The target is the bacterial FAD assembly factor SdhE: MDHETRLKRLGFRSSHRGTREADMMIGGFFETYGRSWTPEQLDWFEALLEEQDVDIMGWAIGSIPCPPEWNGPMMQAMRDINYVTVVK

The starting design is an 89-residue minibinder: SMYLKREAKRLYKEGERLLDRLDELAKLIRKRGWRPHAKTILLIVEDMKSITRWIMHRLEYGPVDEEFVEDVERTYEEIKRLIEELKGN

Computed backbone of the complex, before any changes:
């Protein structure tokens, strides 16, 4: 029961970051996998959303070093996801 | 452009009305008493208010282009849909 309400909140937060790029990357990651995640994976993602979008995207793209606390299987999945990048 | 300035003003006013509707939703949720999901629903309401205020700030102080106007309209429609859904819970 609370699971669906939690997913609604995470879906809203992840897809309304304030830039198209962040919405696509972070929101797209949630849209792809969020319904399949365990509570621990949801905890990880919810905590990630408190970080700055520039940092999150930088870690996922590899343009800045990812801190050890974030640099695990979930971040690797975010890197591996093949989202359609708008070539700018 | 004059079109974008007119749209920004319209969307700012719509944001103000959404904040009022969100306040009314929060009052409704609190009146329903202690429910397992009430706390999480109130957090969703605060998230929606935060995004609406951020939108209103950007509409007022810029920059605003057509892409942002479209994004705001989509966001406002999602918020309206969530308000009605959460009222039903």
């Amino acid at each position: 029961m609370d699971h669906e309400t939690r997913l609604k909140r995470l879906g809203f937060r992840s897809s309304h970051r304030g830039t198209r790029e962040a919405d696509m990357m972070i929101g797209g990651f949630f849209e792809t996998y969020g319904r399949s995640w365990t509570p621990e994976q949801l905890d990880w993602f919810e905590a990630l959303l408190e970080e700055q979008d520039v940092d999150i995207m930088g870690w996922a793209i590899g343009s800045i070093p990812c801190p050890p606390e974030w640099n695990g299987p979930m971040m690797q999945a975010m890197r591996d996801i093949n989202y359609v990048t708008v070539v700018k | 452009s004059m079109y974008l300035k007119r749209e920004a003003k319209r969307l700012y006013k719509e944001g103000e009305r959404l904040l009022d509707r969100l306040d009314e939703l929060a009052k409704l949720i609190r009146k329903r008493g202690w429910r397992p999901h009430a706390k999480t629903i109130l957090l969703i309401v605060e998230d929606m208010k935060s995004i609406t205020r951020w939108i209103m700030h950007r509409l007022e102080y810029g920059p605003v282009d057509e892409e942002f106007v479209e994004d705001v309209e989509r966001t406002y429609e999602e918020i309206k849909r969530l308000i009605e859904e959460l009222k039903g819970n």

The site on SdhE is rich in positive charge. Its helical part comprises T5, R6, K8, R9, F12, R13 and R20, while loops supply M1, D2, H16 and G18. The binder faces it with helices 2 and 3. Each step mutates the current lead, the best binder so far, which at first is the starting design. All structures and binding changes here are computed, and none is measured.

Step 1 is R58->H + E85->Y. On the binder, R58 of helix 2 grazes target G18, and E85 of helix 3 forms a salt bridge with target K8. With this pair, the binder may well bind SdhE less avidly. No reliable complex is predicted. Losing the charge pair is a plausible cause, but the two mutations cannot be judged separately.

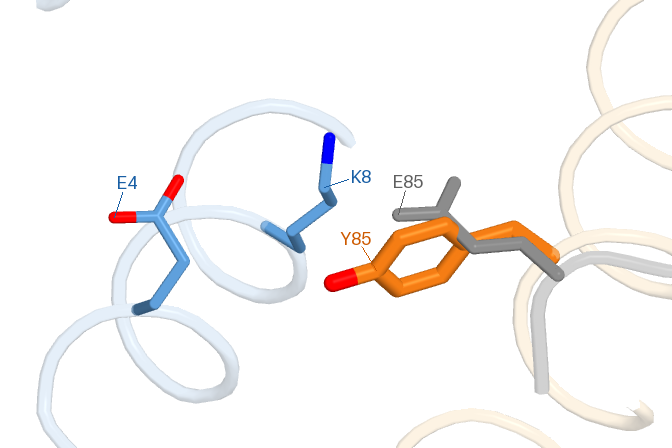
E85->Y near target E4 and K8, with the old side chain gray, the new one orange and target residues blue. Each close-up shows one of several predicted models, with close polar atoms joined by dashes; the description keeps to bonds found in a majority of the models.

Step 2, D71->S, replaces a helix 3 aspartate that pairs with target R20. The model reports impaired binding and cannot place the binder with confidence. Serine is short and neutral, so it probably cannot hold the arginine as a carboxylate does.

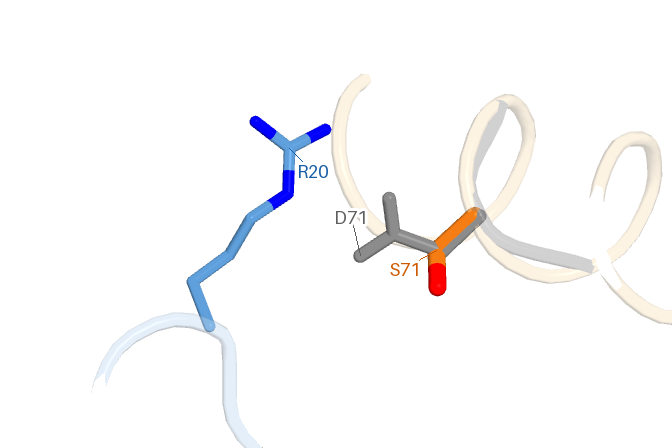
D71->S laid onto the current lead's pose, beside target R20.

Step 3 is D47->G + W54->L, both in helix 2. D47 forms a salt bridge with target R9 and lies against F12 and R13, while W54 covers target G18. Scored against the current lead, the variant is predicted to bind worse. Its placement is uncertain. Glycine removes a charge and may loosen the helix, and leucine covers less surface than tryptophan; either could matter.

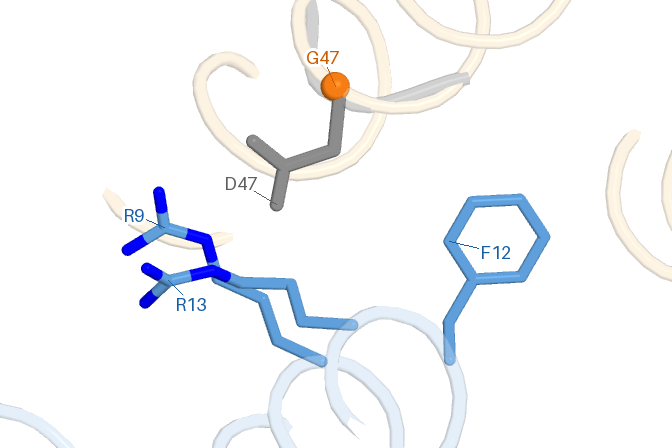
D47->G superimposed on the current lead's pose, with target R9, F12 and R13.

Step 4, D47->E + E67->K, alters two salt bridges, from D47 to target R9 and from E67, in helix 3, to target R20. The predicted consequence for complex formation is a loss. No dependable structure emerges. Lysine may repel R20, or the longer glutamate may fit poorly beside R9.

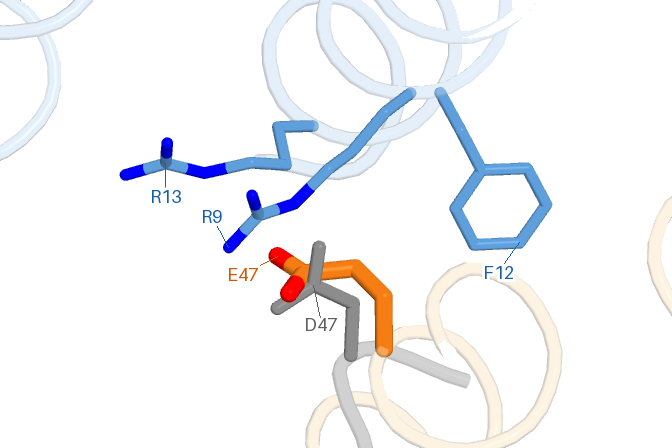
D47->E with target R9, F12 and R13.

Step 5, D71->N, turns the aspartate paired with target R20 into its amide. This binder may well hold the target less tightly, and its docking is unresolved. Asparagine keeps roughly the size of aspartate, so this result and the serine one both point to a need for negative charge.

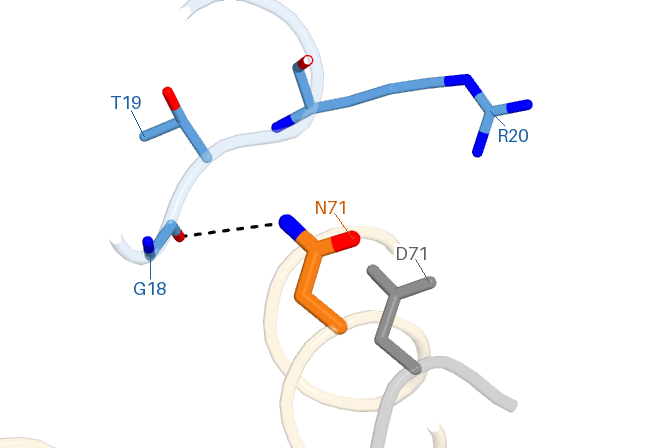
D71->N near target G18, T19 and R20.

Step 6 is L43->S + D71->E. L43, in helix 2, rests against target R9, and D71 pairs with target R20. The computed result is impaired binding, with no trustworthy arrangement of the chains. Serine gives up nonpolar surface, while glutamate keeps the charge but may misplace it. The blame cannot be divided.

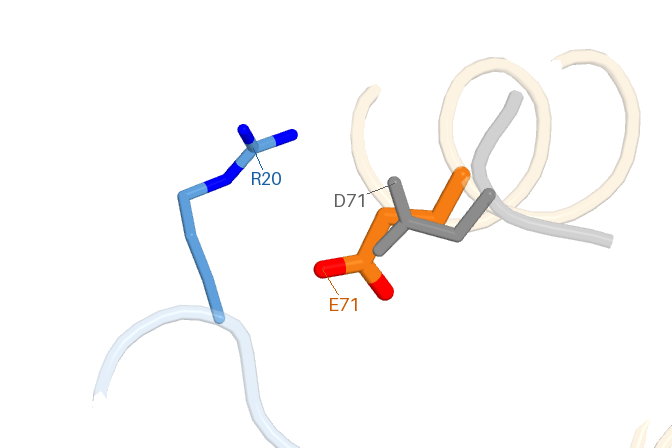
D71->E beside target R20.

Step 7, L43->I, swaps the leucine against target R9 for its isomer. The model judges binding worse than the current lead's and offers no firm contacts to inspect. Shape is the likely issue: isoleucine branches at the beta carbon, close to the backbone, which changes its reach and suits a helix less well.

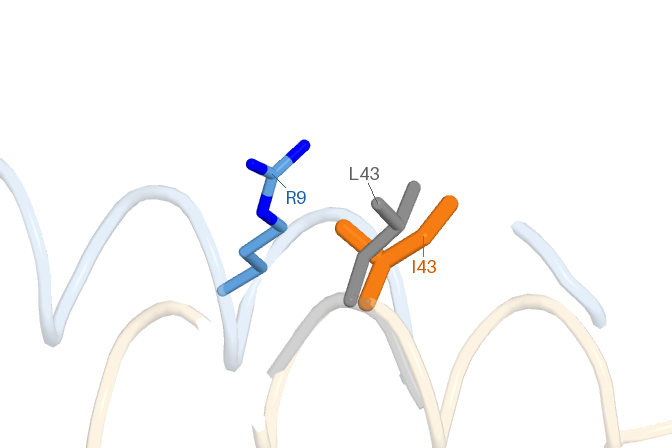
L43->I laid onto the current lead's pose, next to target R9.

Step 8 is I51->Y, at a helix 2 position that touches target F12 and H16. The predicted effect on complex formation is a large gain, and the variant becomes the current lead. Y51 meets the same two residues. Its broad aromatic ring presumably fits against their rings more fully than isoleucine can.

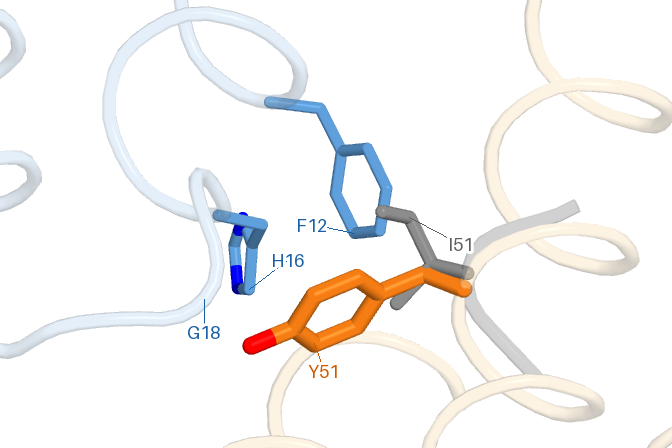
I51->Y with target F12, H16 and G18.

Step 9, E85->M, replaces the glutamate that forms a salt bridge with target K8. The binder is expected to bind far less avidly. Methionine still lies against K8, and binder T40 picks up target M1, but these contacts apparently cannot substitute for a negative charge near the lysine.

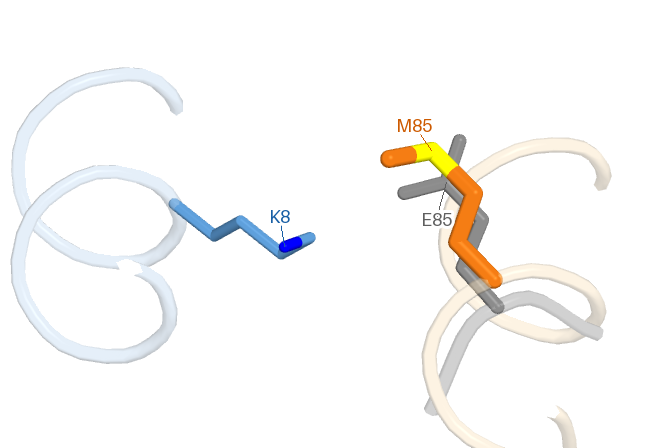
E85->M beside target K8.

Step 10, L43->V, shortens the side chain resting on target R9. The model returns severely impaired binding. Valine still touches R9, and binder T40 again reaches target M1, so the contacts alone do not explain the drop. Valine shares isoleucine's beta branch, which suggests that this shape is unwelcome here.

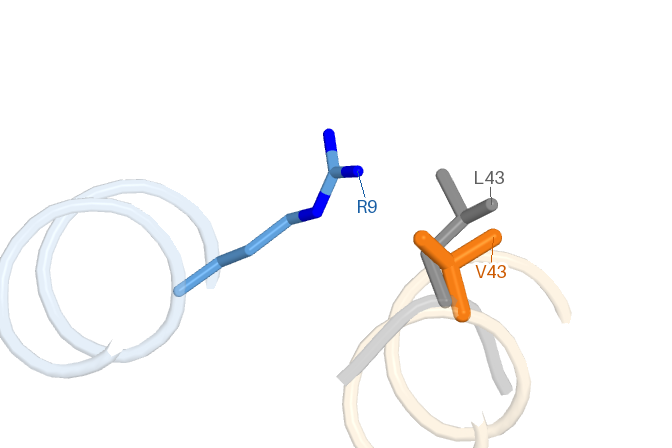
L43->V beside target R9.

Step 11 is D47->P + E78->Q. D47 engages target R9, F12 and R13, and E78, in helix 3, hydrogen bonds to target H16. Against the current lead, predicted binding is far worse. The complex cannot be modelled reliably. Proline removes the charge and probably distorts helix 2, although a contribution from Q78 cannot be excluded.

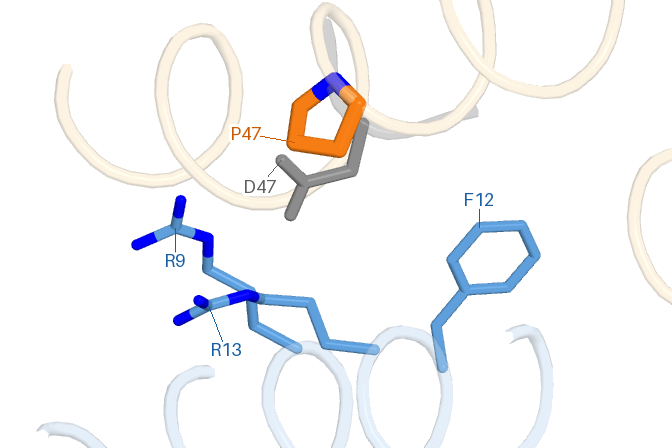
D47->P superimposed on the current lead's pose, with target R9, F12 and R13.

Step 12, H37->S, changes a helix 2 histidine that leans on target D2 and T5. The computed consequence is a gain in binding, and S37 joins Y51 in the current lead. Serine only brushes those residues. Meanwhile binder I44 gains contact with target K8, and binder E85 loses its salt bridge to that lysine but stays against it. A smaller residue at this edge may let the helix settle differently.

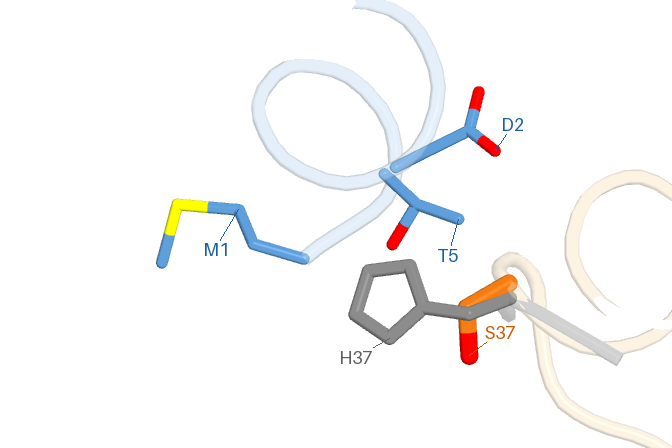
H37->S near target M1, D2 and T5.

Step 13 is S37->N + N89->Q. S37 lightly touches target D2 and T5, and N89, in the binder's terminal loop, skims target T5 and K8. This variant may well bind much as before, and it is not kept. N37 rests on T5, and Q89 hydrogen bonds to it. Target K8 regains its salt bridge with E85 but loses I44, so the changes may cancel.

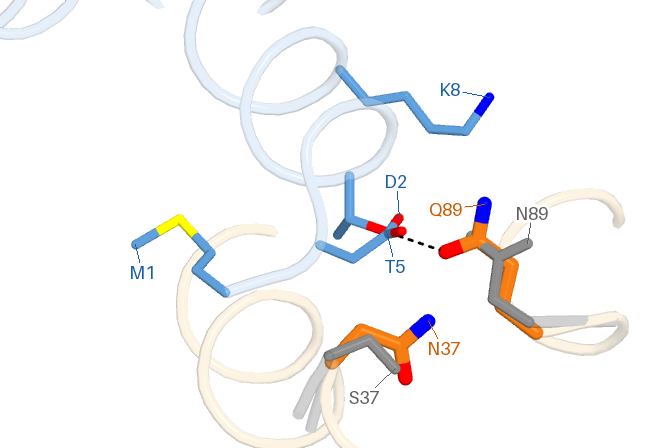
S37->N + N89->Q with target M1, D2, T5 and K8.

Step 14, E67->Q, neutralizes a glutamate that lies along target R20 and forms a salt bridge with it. Modelled binding is essentially unaltered, so the current lead stands. Glutamine keeps the packing without the bridge. The charge at 67 seems dispensable, perhaps because binder D71 already pairs with R20.

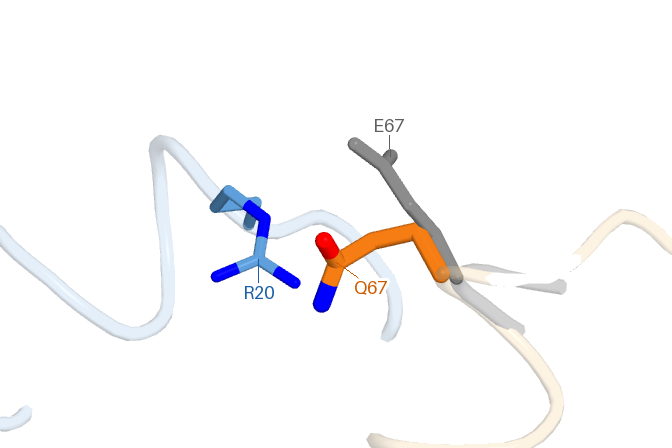
E67->Q beside target R20.

Step 15, E85->K, reverses the charge of the residue lying against target K8. The model rates its binding far below the current lead's. K85 makes no lasting contact with the target, probably because the two lysines repel. An acid here seems useful even when no salt bridge is modelled.

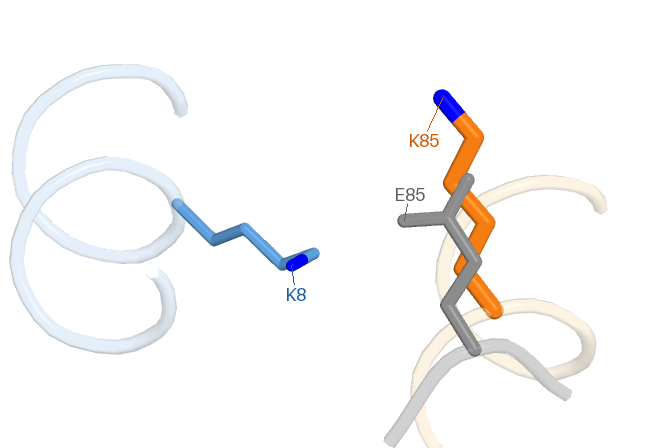
E85->K near target K8.

Step 16 is I44->D, at a helix 2 position nestled against target K8 and R9. The prediction for complex formation is a large loss, with no convincing binding mode. Opposite charge is evidently not enough. Lysine and arginine have long hydrocarbon stems, and position 44 probably needs to cover these with a nonpolar side chain.

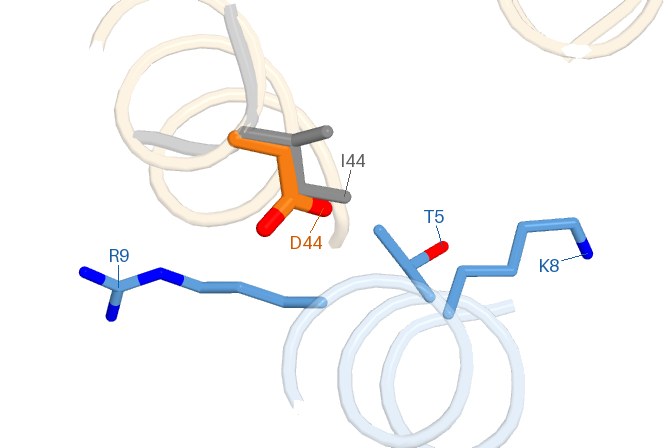
I44->D laid onto the current lead's pose, with target T5, K8 and R9.

Step 17, L43->F, puts a ring where leucine meets target R9. The binder is expected to bind about as before, and leucine stays. Phenylalanine also lies against R9. Like leucine, it is bulky and branches farther from the backbone than isoleucine or valine, which may be why it is tolerated.

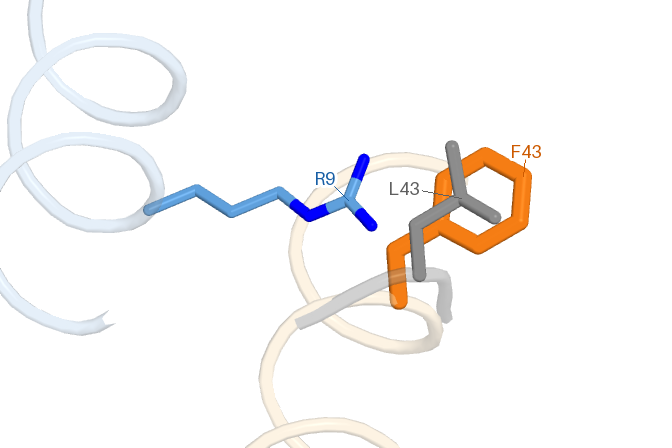
L43->F beside target R9.

Step 18 is I44->L + E67->L. I44 contacts target K8 and R9, and E67 lies along target R20 in a salt bridge. The model reports improved binding, and both mutations are kept. L44 now reaches F12 as well as K8 and R9, while L67 rests against R20 and makes a backbone hydrogen bond with it. Target K8 also gains contact with binder L82 and recovers its salt bridge with E85. Better nonpolar packing is a reasonable explanation, though neither leucine can be credited alone.

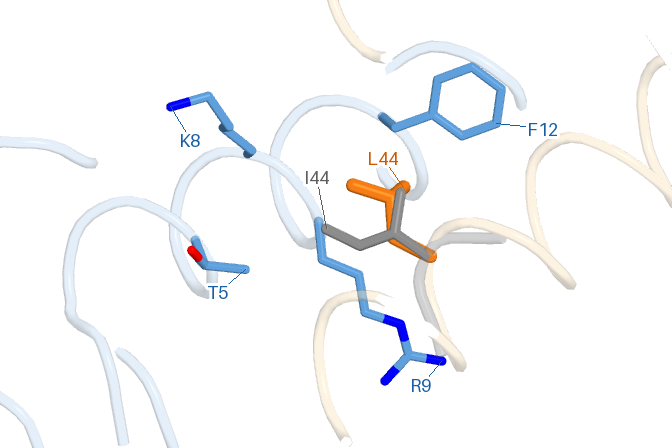
I44->L with target T5, K8, R9 and F12.

The best design carries H37->S + I44->L + I51->Y + E67->L, has a confidently modelled interface, and is predicted to bind far better than the start: SMYLKREAKRLYKEGERLLDRLDELAKLIRKRGWRPSAKTILLLVEDMKSYTRWIMHRLEYGPVDELFVEDVERTYEEIKRLIEELKGN

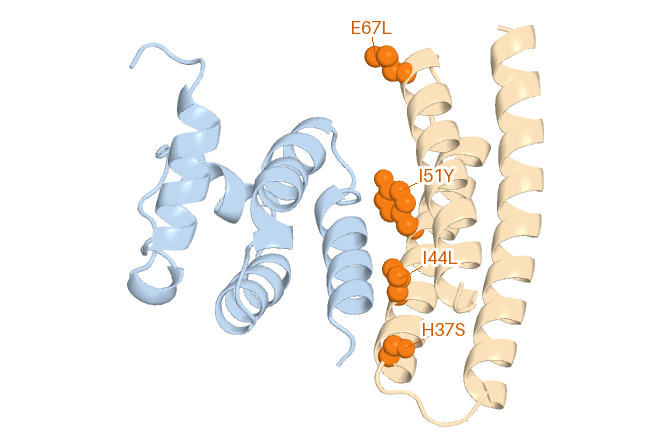
The whole final complex, with the target pale blue, the binder pale orange and side chains that differ from the start as orange spheres.

For this face of SdhE, the predictions favor a nonpolar and aromatic center flanked by well-placed acids. In the center, tyrosine at binder position 51 lies against target F12 and H16, with binder L44, M48 and I79 also surrounding F12. Around them, the favored acids are D71 for target R20 and E85 for target K8. D47, paired with target R9, also looks worth keeping, though it is only ever changed alongside another residue. Position 43 prefers leucine or phenylalanine, position 37 does well with a small serine, and position 67 can pack against R20 without a charge.

The predictions argue against beta-branched residues at 43, aspartate at 44, and removing the negative charge at 71 or 85. With less certainty, they also argue against the helix breakers glycine and proline at 47. The target's lysine and arginines appear to want two things from a binder: acids at their charged tips and nonpolar side chains along their stems.